The target is an XRE family transcriptional regulator from Bacillaceae.

Target sequence: MANYIESKLYNVVIGIKIRKLRTERKWTQEELAFRAGMDVTYISDLENGKRNPTNITMKAVAEALEIEYNEIYPTPEEIKEYN

Starting nanobody, numbered sequentially along the chain: EVQLVESGGGLVQPGGSLRLSCAASGRTSSIDILAWFRQAPGQEREFVAGILINYDLPLYADSVRGRFTNSRDNSKNTLYLQMNSLRAEDTAVYYCAARPPGFIFLTRNPKVYAYWGQGTLVTVSS

Folding the sequences together gives this model.
């Protein structure tokens, strides 16, 4: 069973959170891409809310950022901030 | 440094319409939300509407949802507020404001908005 929040808003909040975490570390998008094993264009699209990432993708990004896997996913409270 | 200049305020009858403009200039890459707040005499500033710039995502206060519409001229860094079905309680000074990036929460809280215009008065009266 798939339980979808409005997927555009969900992906926007994911992108905002990833960008915030990356810029806090003073990394370029190229640096995050290198650490995550991804193309820099994919990281850019992800940060701009243009991708619906897989769980595998999100795990790789979380590992690159050195955070817990679940910290990247939007919470209901975060979604509400942008609704 | 970001400069914000509002225009379009005035006197209008209840049920009428008015369109506000906010021209943003300077280092606009230093902002993530461009928004309207309003303040009536004796009250705190309250969020009205805004747009998350890089995502073109509009935000609205519940009190104006369905009556007010945000839009932006992508070529001019100008935020517009179309106000329809105006009511006496919409009377206030309307401020354009900008939030710098780095926040997830407090999208509607004036404390996280670093740049402010001087305001434009909207009066809704018979």
């Amino acid at each position: 069973m798939a339980n979808y929040i409005e997927s555009k808003l969900y992906n926007v909040v994911i992108g905002i959170k990833i960008r915030k975490l990356r810029t806090e570390r003073k990394w370029t998008q190229e640096e995050l891409a290198f650490r995550a094993g991804m193309d820099v264009t994919y990281i850019s699209d992800l940060e701009n809310g243009k991708r619906n990432p897989t769980n595998i993708t999100m795990k790789a990004v979380a590992e690159a950022l050195e955070i817990e896997y679940n910290e990247i996913y939007p919470t209901p409270e975060e979604i509400k901030e942008y609704n | 440094e970001v400069q914000l200049v509002e225009s379009g305020g005035g006197l209008v009858q209840p049920g009428g319409s008015l369109r506000l403009s906010c021209a943003a200039s300077g280092r606009t890459s230093s902002i993530d939300i461009l928004a309207w707040f309003r303040q009536a005499p004796g009250q705190e500033r309250e969020f009205v509407a805004g747009i998350l710039i890089n995502y073109d995502l509009p935000l609205y206060a519940d009190s104006v949802r369905g009556r007010f519409t945000n839009s932006r001229d992508n070529s001019k860094n100008t935020l517009y507020l179309q106000m329809n079905s105006l009511r006496a309680e919409d009377t206030a000074v309307y401020y354009c404001a900008a939030r710098p990036p780095g926040f997830i929460f407090l999208t509607r809280n004036p404390k996280v908005y670093a740049y402010w215009g001087q305001g434009t008065l909207v009066t809704v009266s018979s």

Nothing here was measured: structures and outcomes alike are computed predictions.

## Round 1

The nanobody received F105Y + L106N + R108Y in CDR3. F105 had rested against the target's helical E77, E78 and E81, L106's backbone had hydrogen-bonded to E81, and R108 to the backbones of E81 and N83.

The modelled interface deteriorated, leaving the starting design as the reference. Y105 bonded to target E78 and N106 kept the backbone bond, but Y108 only grazed the target. Losing arginine's bonds probably contributed.

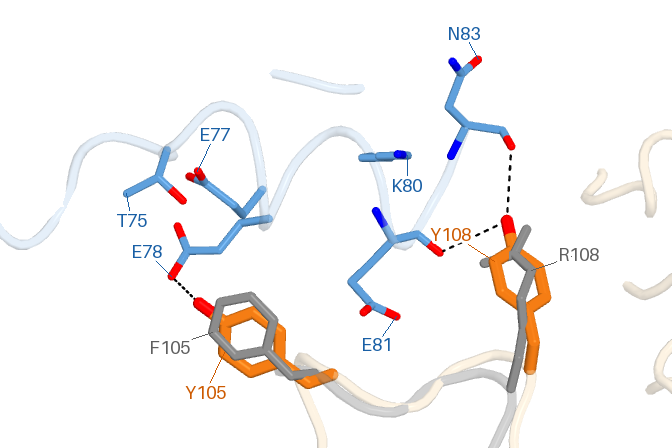
F105Y and R108Y near target E78, E81 and N83, with old side chains gray, new ones orange and target residues blue. The close-ups each come from a single predicted structure, whose polar contacts are dashed; the text counts only contacts that most of the models share.

## Round 2

L57Y + F105L changed a CDR2 leucine that skimmed target L9 and Y82, and the phenylalanine lying against the three glutamates.

The modelled interface held level, and neither edit was kept. Y57 lay against target L9 and Y82 and bonded to Y82's backbone, while L105 retained its neighbours. The added contacts brought no net gain.

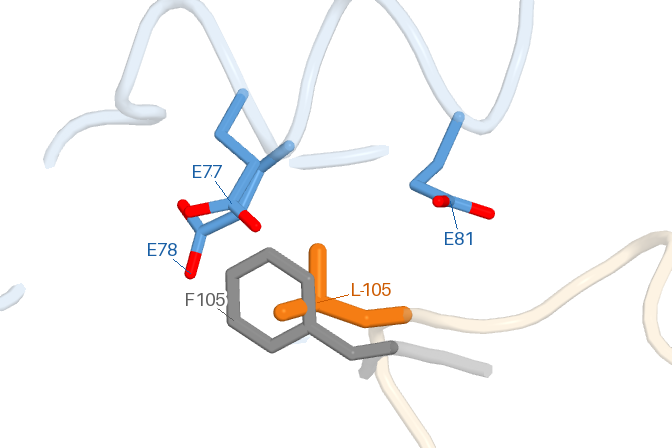
F105L beside target E77, E78 and E81.

## Round 3

In I33M + R99L + L106K, CDR1's I33 had no lasting target contact, R99 had bonded to target Y82, and L106's backbone to E81.

The modelled interface deteriorated sharply. The nanobody could not be placed reliably, so the cause remained unclear.

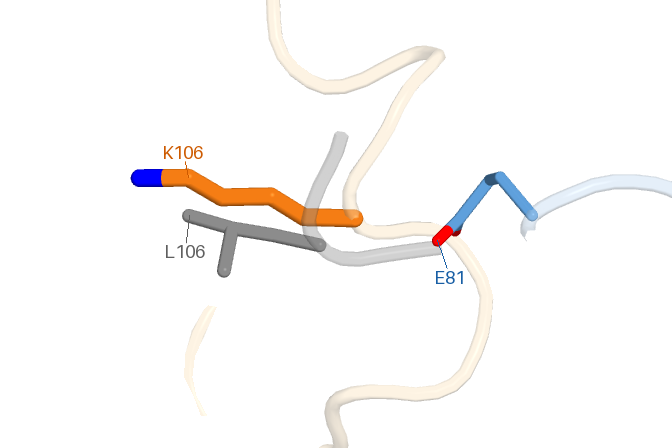
L106K beside target E81.

## Round 4

Next came Y55H + L57Y + L106K. In CDR2, Y55 had covered target V12, I16 and N48 and bonded to E47's backbone. L57 had brushed L9 and Y82, and L106 had its backbone bond to E81.

The modelled interface improved, and this became the reference. H55 and K106 preserved the old contacts, while Y57 spread across the target's helical K8, L9 and V12 and bonded to Y82's backbone. That wider coverage may have helped, as might lysine's charge near the glutamates, but no edit was isolated, and round 2 had included Y57 without gain.

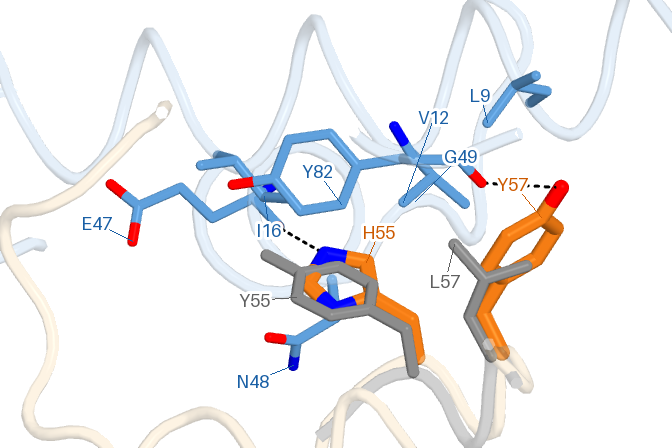
Y55H and L57Y among target L9, V12, I16, E47, N48 and Y82.

## Round 5

Y57D + P101I replaced the tyrosine spanning target K8, L9, V12 and Y82, and a CDR3 proline without steady contacts.

A large deterioration of the modelled interface followed, with no dependable placement. Aspartate probably suited the greasy target L9 and V12 poorly, though losing proline could also have loosened CDR3.

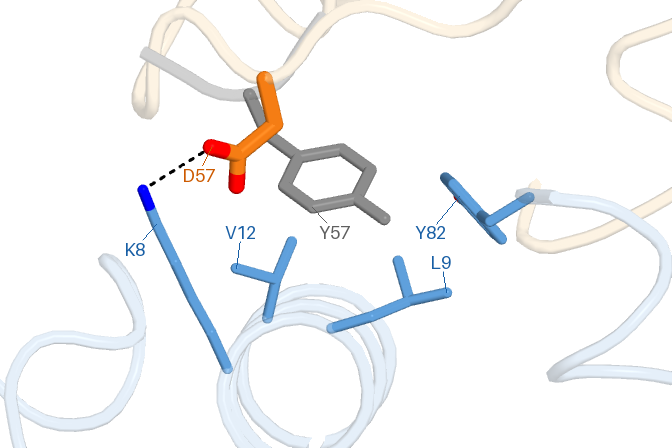
Y57D with target K8, L9, V12 and Y82.

## Round 6

N54H + F105M involved a CDR2 asparagine at the fringe of target R19, N48 and K50, and the ring against E77, E78 and E81.

The modelled interface was essentially unchanged, so the reference stood. H54 stayed peripheral and M105 met the same glutamates, suggesting that their aliphatic stems did not require an aromatic partner.

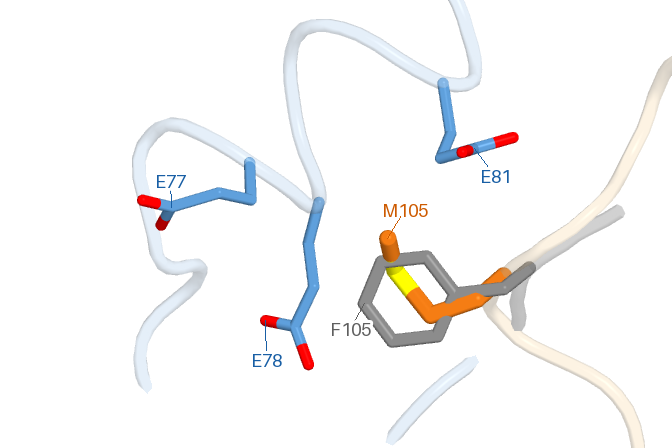
F105M against target E77, E78 and E81.

## Round 7

H55L + T107L + R108L replaced three hydrogen-bonding side chains. H55 had bonded to target E47's backbone, T107 to E81's side chain and backbone, and R108 to the backbones of E81 and N83.

The modelled interface deteriorated badly, and no convincing complex emerged. Leucine side chains cannot make such bonds, a plausible explanation that singles out none of the three.

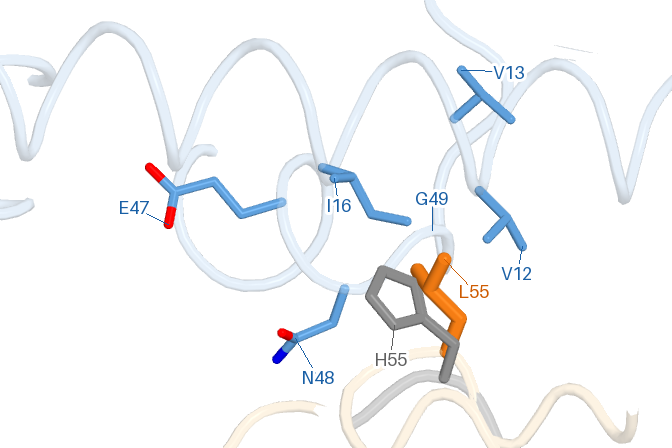
H55L near target V12, I16, E47 and N48, with the variant laid onto the earlier design's pose.

## Round 8

L52I + H55Q altered CDR2, where L52 touched target I16 and Y82, and H55 covered V12, I16 and N48.

Here the modelled interface deteriorated. I52 kept its partners and Q55 still bonded to target E47, but Q55 lost I16, and the binder's Y57 lost its bond to Y82. A flat ring at 55 may fit this patch better.

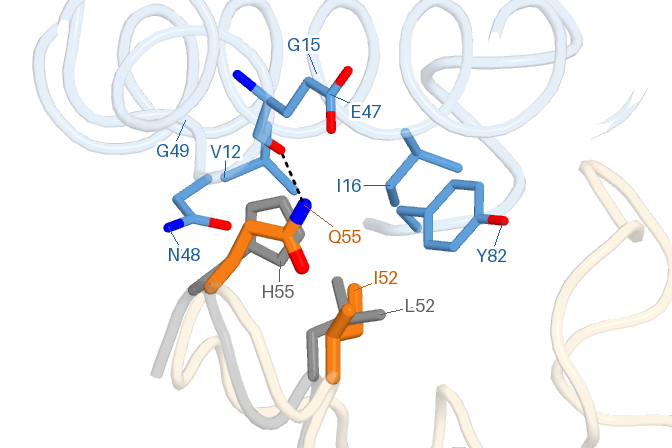
H55Q and L52I with target V12, I16, E47, N48 and Y82.

## Round 9

G102N + I104S + F105L reworked CDR3. G102 had grazed target K20, I104 had lain against K17, K20 and E78 with its backbone bonded to Y82, and F105 had faced the glutamates.

The modelled interface came out about even, and the edits were dropped. S104 nearly left the target, but L105 now contacted I16, K17 and E78 and took over the bond to Y82. The loop apparently shifted to let leucine stand in for isoleucine.

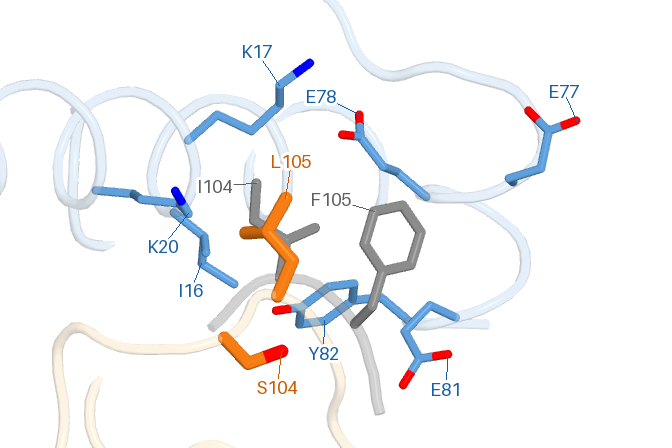
F105L and I104S near target I16, K17, K20, E78 and Y82.

## Round 10

H55Y + T107P + V112E changed the histidine over target V12, I16 and N48, the threonine bonded to E81, and a CDR3 valine with no stable contact.

The modelled interface deteriorated steeply. Y55 kept histidine's contacts and added target G49, and E112 made none. P107 still touched E81 and Y82 but formed no hydrogen bonds. Proline lacks both a hydroxyl and a backbone NH, making it the likeliest cause.

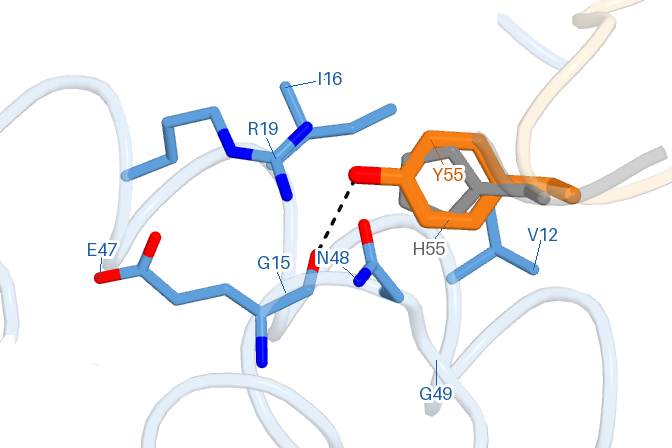
H55Y beside target V12, I16, E47, N48 and G49.

## Round 11

With G102L + R108I, the residues replaced were the glycine skimming target K20 and the arginine bonded to E81 and N83.

The modelled interface suffered a large deterioration, leaving the binder's position uncertain. Isoleucine could not replace arginine's bonds, although leucine may also have strained the loop.

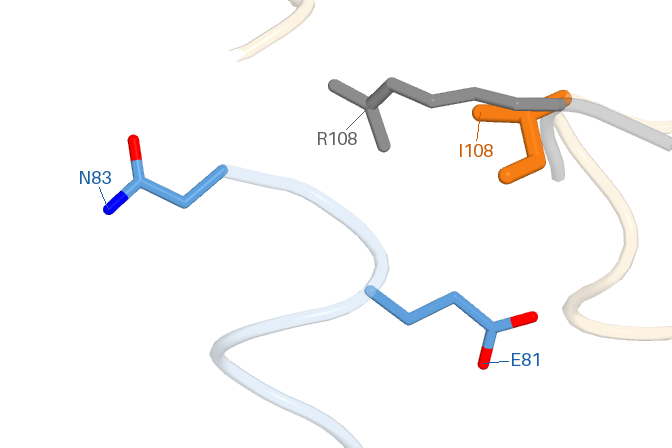
R108I near target E81 and N83.

## Round 12

G102N + F103G changed two marginal CDR3 residues: G102 had brushed target K20, and F103 had brushed I16 and Y82.

The modelled interface improved, making this the new reference. N102 had no steady contact and G103 only grazed target Y82. The binder's Y57 gained contact with Y82, while R99's bond to Y82, L52's contact with I16 and one T107 bond to E81 disappeared. The contacts did not explain the gain; relocating the glycine may have eased the loop's conformation.

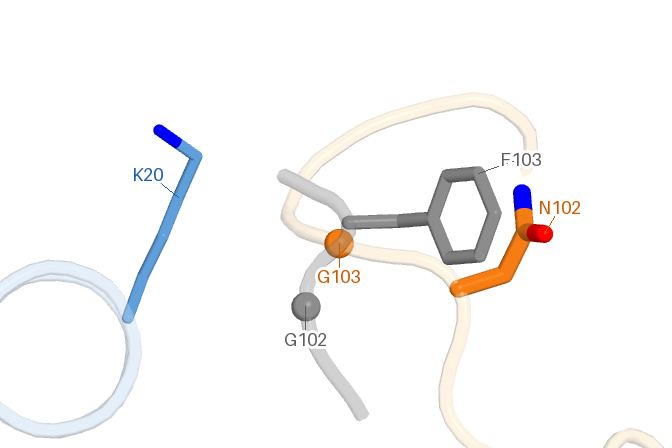
F103G and G102N near target K20.

## Round 13

L52R + N54Q + L59T changed both CDR2 leucines resting on target Y82, and the asparagine skirting N48.

The modelled interface deteriorated greatly, with no trustworthy arrangement of the chains. A charged residue and a small polar one probably made poor neighbours for the target's aromatic ring.

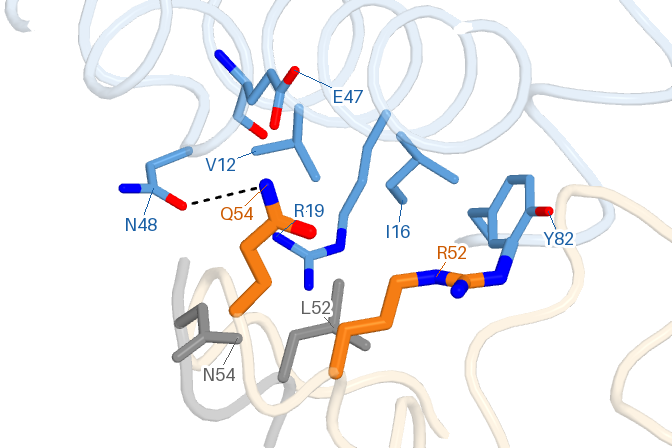
L52R and N54Q near target V12, I16, N48 and Y82.

## Round 14

In L59F + I104S, L59 had touched target Y82, while I104 had contacted K17, K20, E78 and Y82.

Deterioration of the modelled interface was severe. F59 still met target Y82, but S104 had no lasting contact and the binder's Y57 lost Y82. Unlike in round 9, residue 105 did not fill the vacancy, which may explain the difference, though the bulkier F59 could share responsibility.

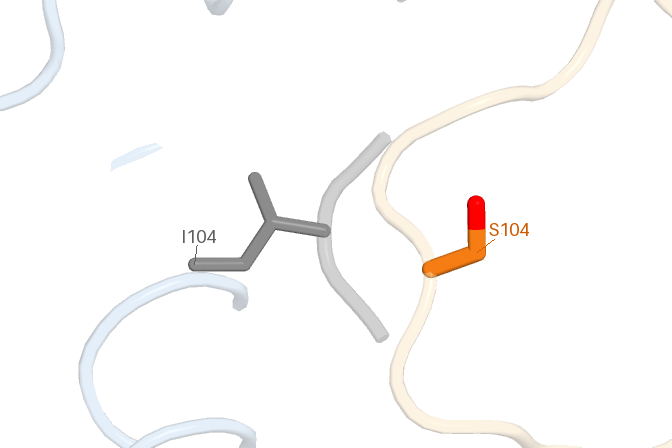
I104S, with the old binder laid onto the new pose and no target residue close enough to draw.

## Round 15

L52D + L59H + R108Q replaced the two leucines against target Y82 and the arginine bonded to the E81 and N83 backbones.

The modelled interface deteriorated heavily, and no reliable complex formed. Added polarity around target Y82 and the shorter, uncharged Q108 were both plausible causes.

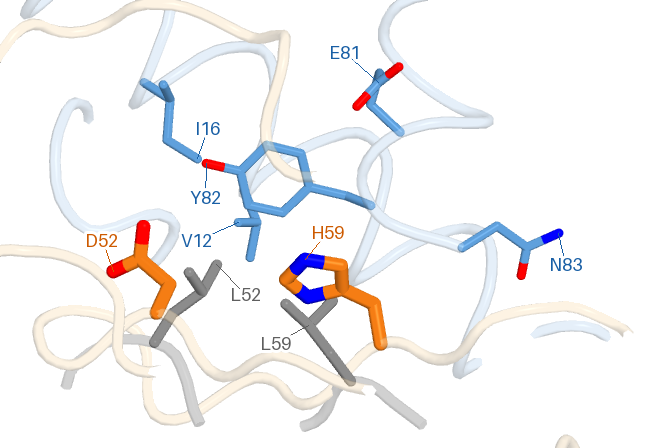
L52D and L59H near target I16, E81, Y82 and N83.

## Round 16

H55W + F105K + T107R altered the ring over target V12 and I16, the ring against the glutamates, and the threonine bonded to E81.

Again the modelled interface deteriorated sharply, without a credible placement. Positive charges offered to the acidic helix were evidently not enough, and the larger W55 or R107 may have crowded the site.

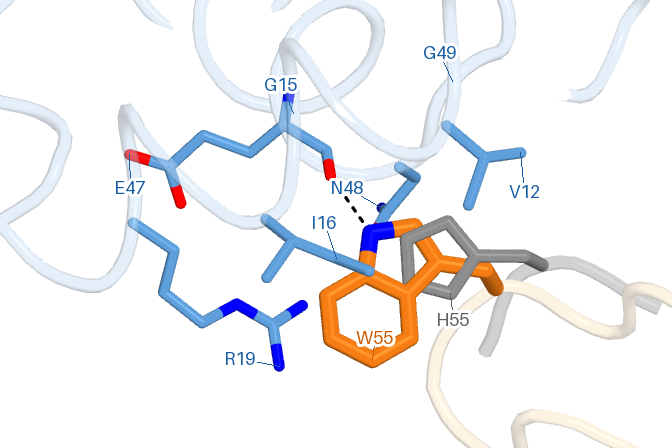
H55W among target V12, I16, E47 and N48.

## Round 17

N54H + T107R changed the asparagine grazing target N48 and the threonine nestled against E81 and Y82.

The modelled interface deteriorated drastically, and the binder found no well-defined position. Since H54 had been tolerated in round 6, suspicion fell on R107, probably too long for threonine's niche.

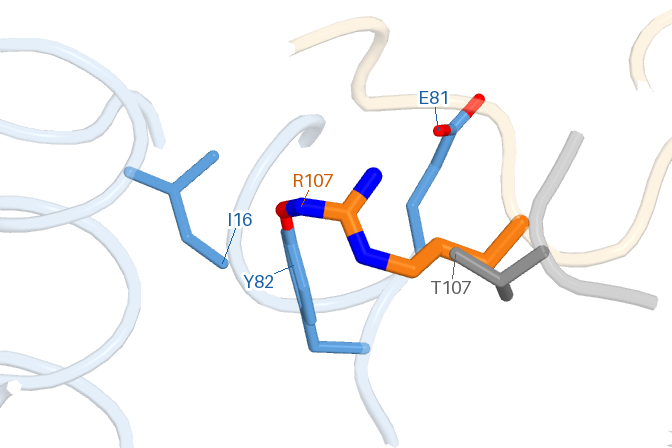
T107R with target I16, E81 and Y82.

## Round 18

L52D + R108L removed a leucine touching target Y82 and the arginine bonded to E81 and N83.

The result was a large deterioration of the modelled interface, with the placement unresolved. Either a carboxylate in hydrophobic surroundings or the loss of arginine's bonds could have been responsible.

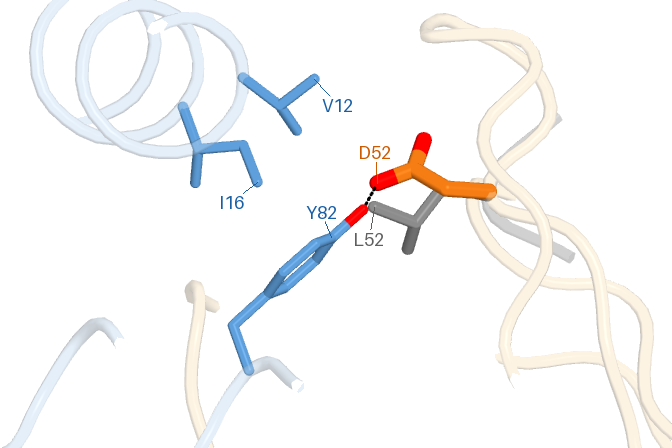
L52D near target V12, I16 and Y82.

## Round 19

L52I + L59Y + R108H revisited the leucines on target Y82 and the arginine reaching E81 and N83.

The modelled interface deteriorated by a wide margin. I52 and Y59 still touched target Y82, but H108 merely brushed E81. The binder's Y57 lost Y82, as in round 14, hinting that a ring at 59 displaced it.

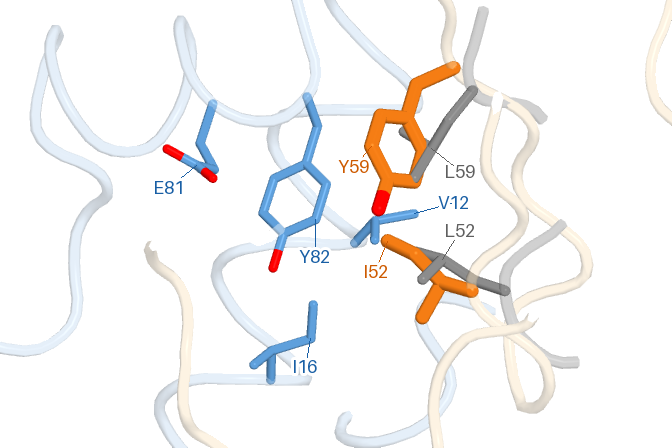
L52I and L59Y with target V12, I16, E81 and Y82.

## What the predictions favor

The best design came from round 12 and carried Y55H + L57Y + G102N + F103G + L106K. Its modelled interface was greatly improved over the start, though predicted with only moderate confidence.

Final nanobody: EVQLVESGGGLVQPGGSLRLSCAASGRTSSIDILAWFRQAPGQEREFVAGILINHDYPLYADSVRGRFTNSRDNSKNTLYLQMNSLRAEDTAVYYCAARPPNGIFKTRNPKVYAYWGQGTLVTVSS

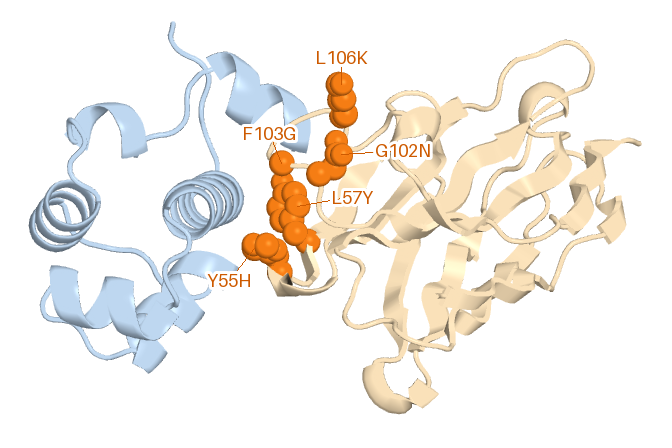
The whole final complex, with the target pale blue, the binder pale orange and side chains differing from the start as orange spheres.

The predictions favor surrounding target Y82 with the binder's L52, L59, Y57 and I104. In CDR2 they favor a modest hydrogen-bonding ring at 55, over target V12 and I16 and reaching E47's backbone, and tyrosine at 57 across K8, L9 and V12. In CDR3 they favor a hydrophobic side chain against target K17 and E78, normally I104, with phenylalanine, leucine or methionine at 105. Target E81 and N83 call for hydrogen bonds, supplied by the backbone at 106, a small hydroxyl-bearing residue at 107 and arginine at 108.

Although edits were never tested singly, the predictions argue against replacing the binder's T107 or R108, putting charge at 52 or 57, putting rings at 59, or shrinking 104 without a hydrophobic substitute.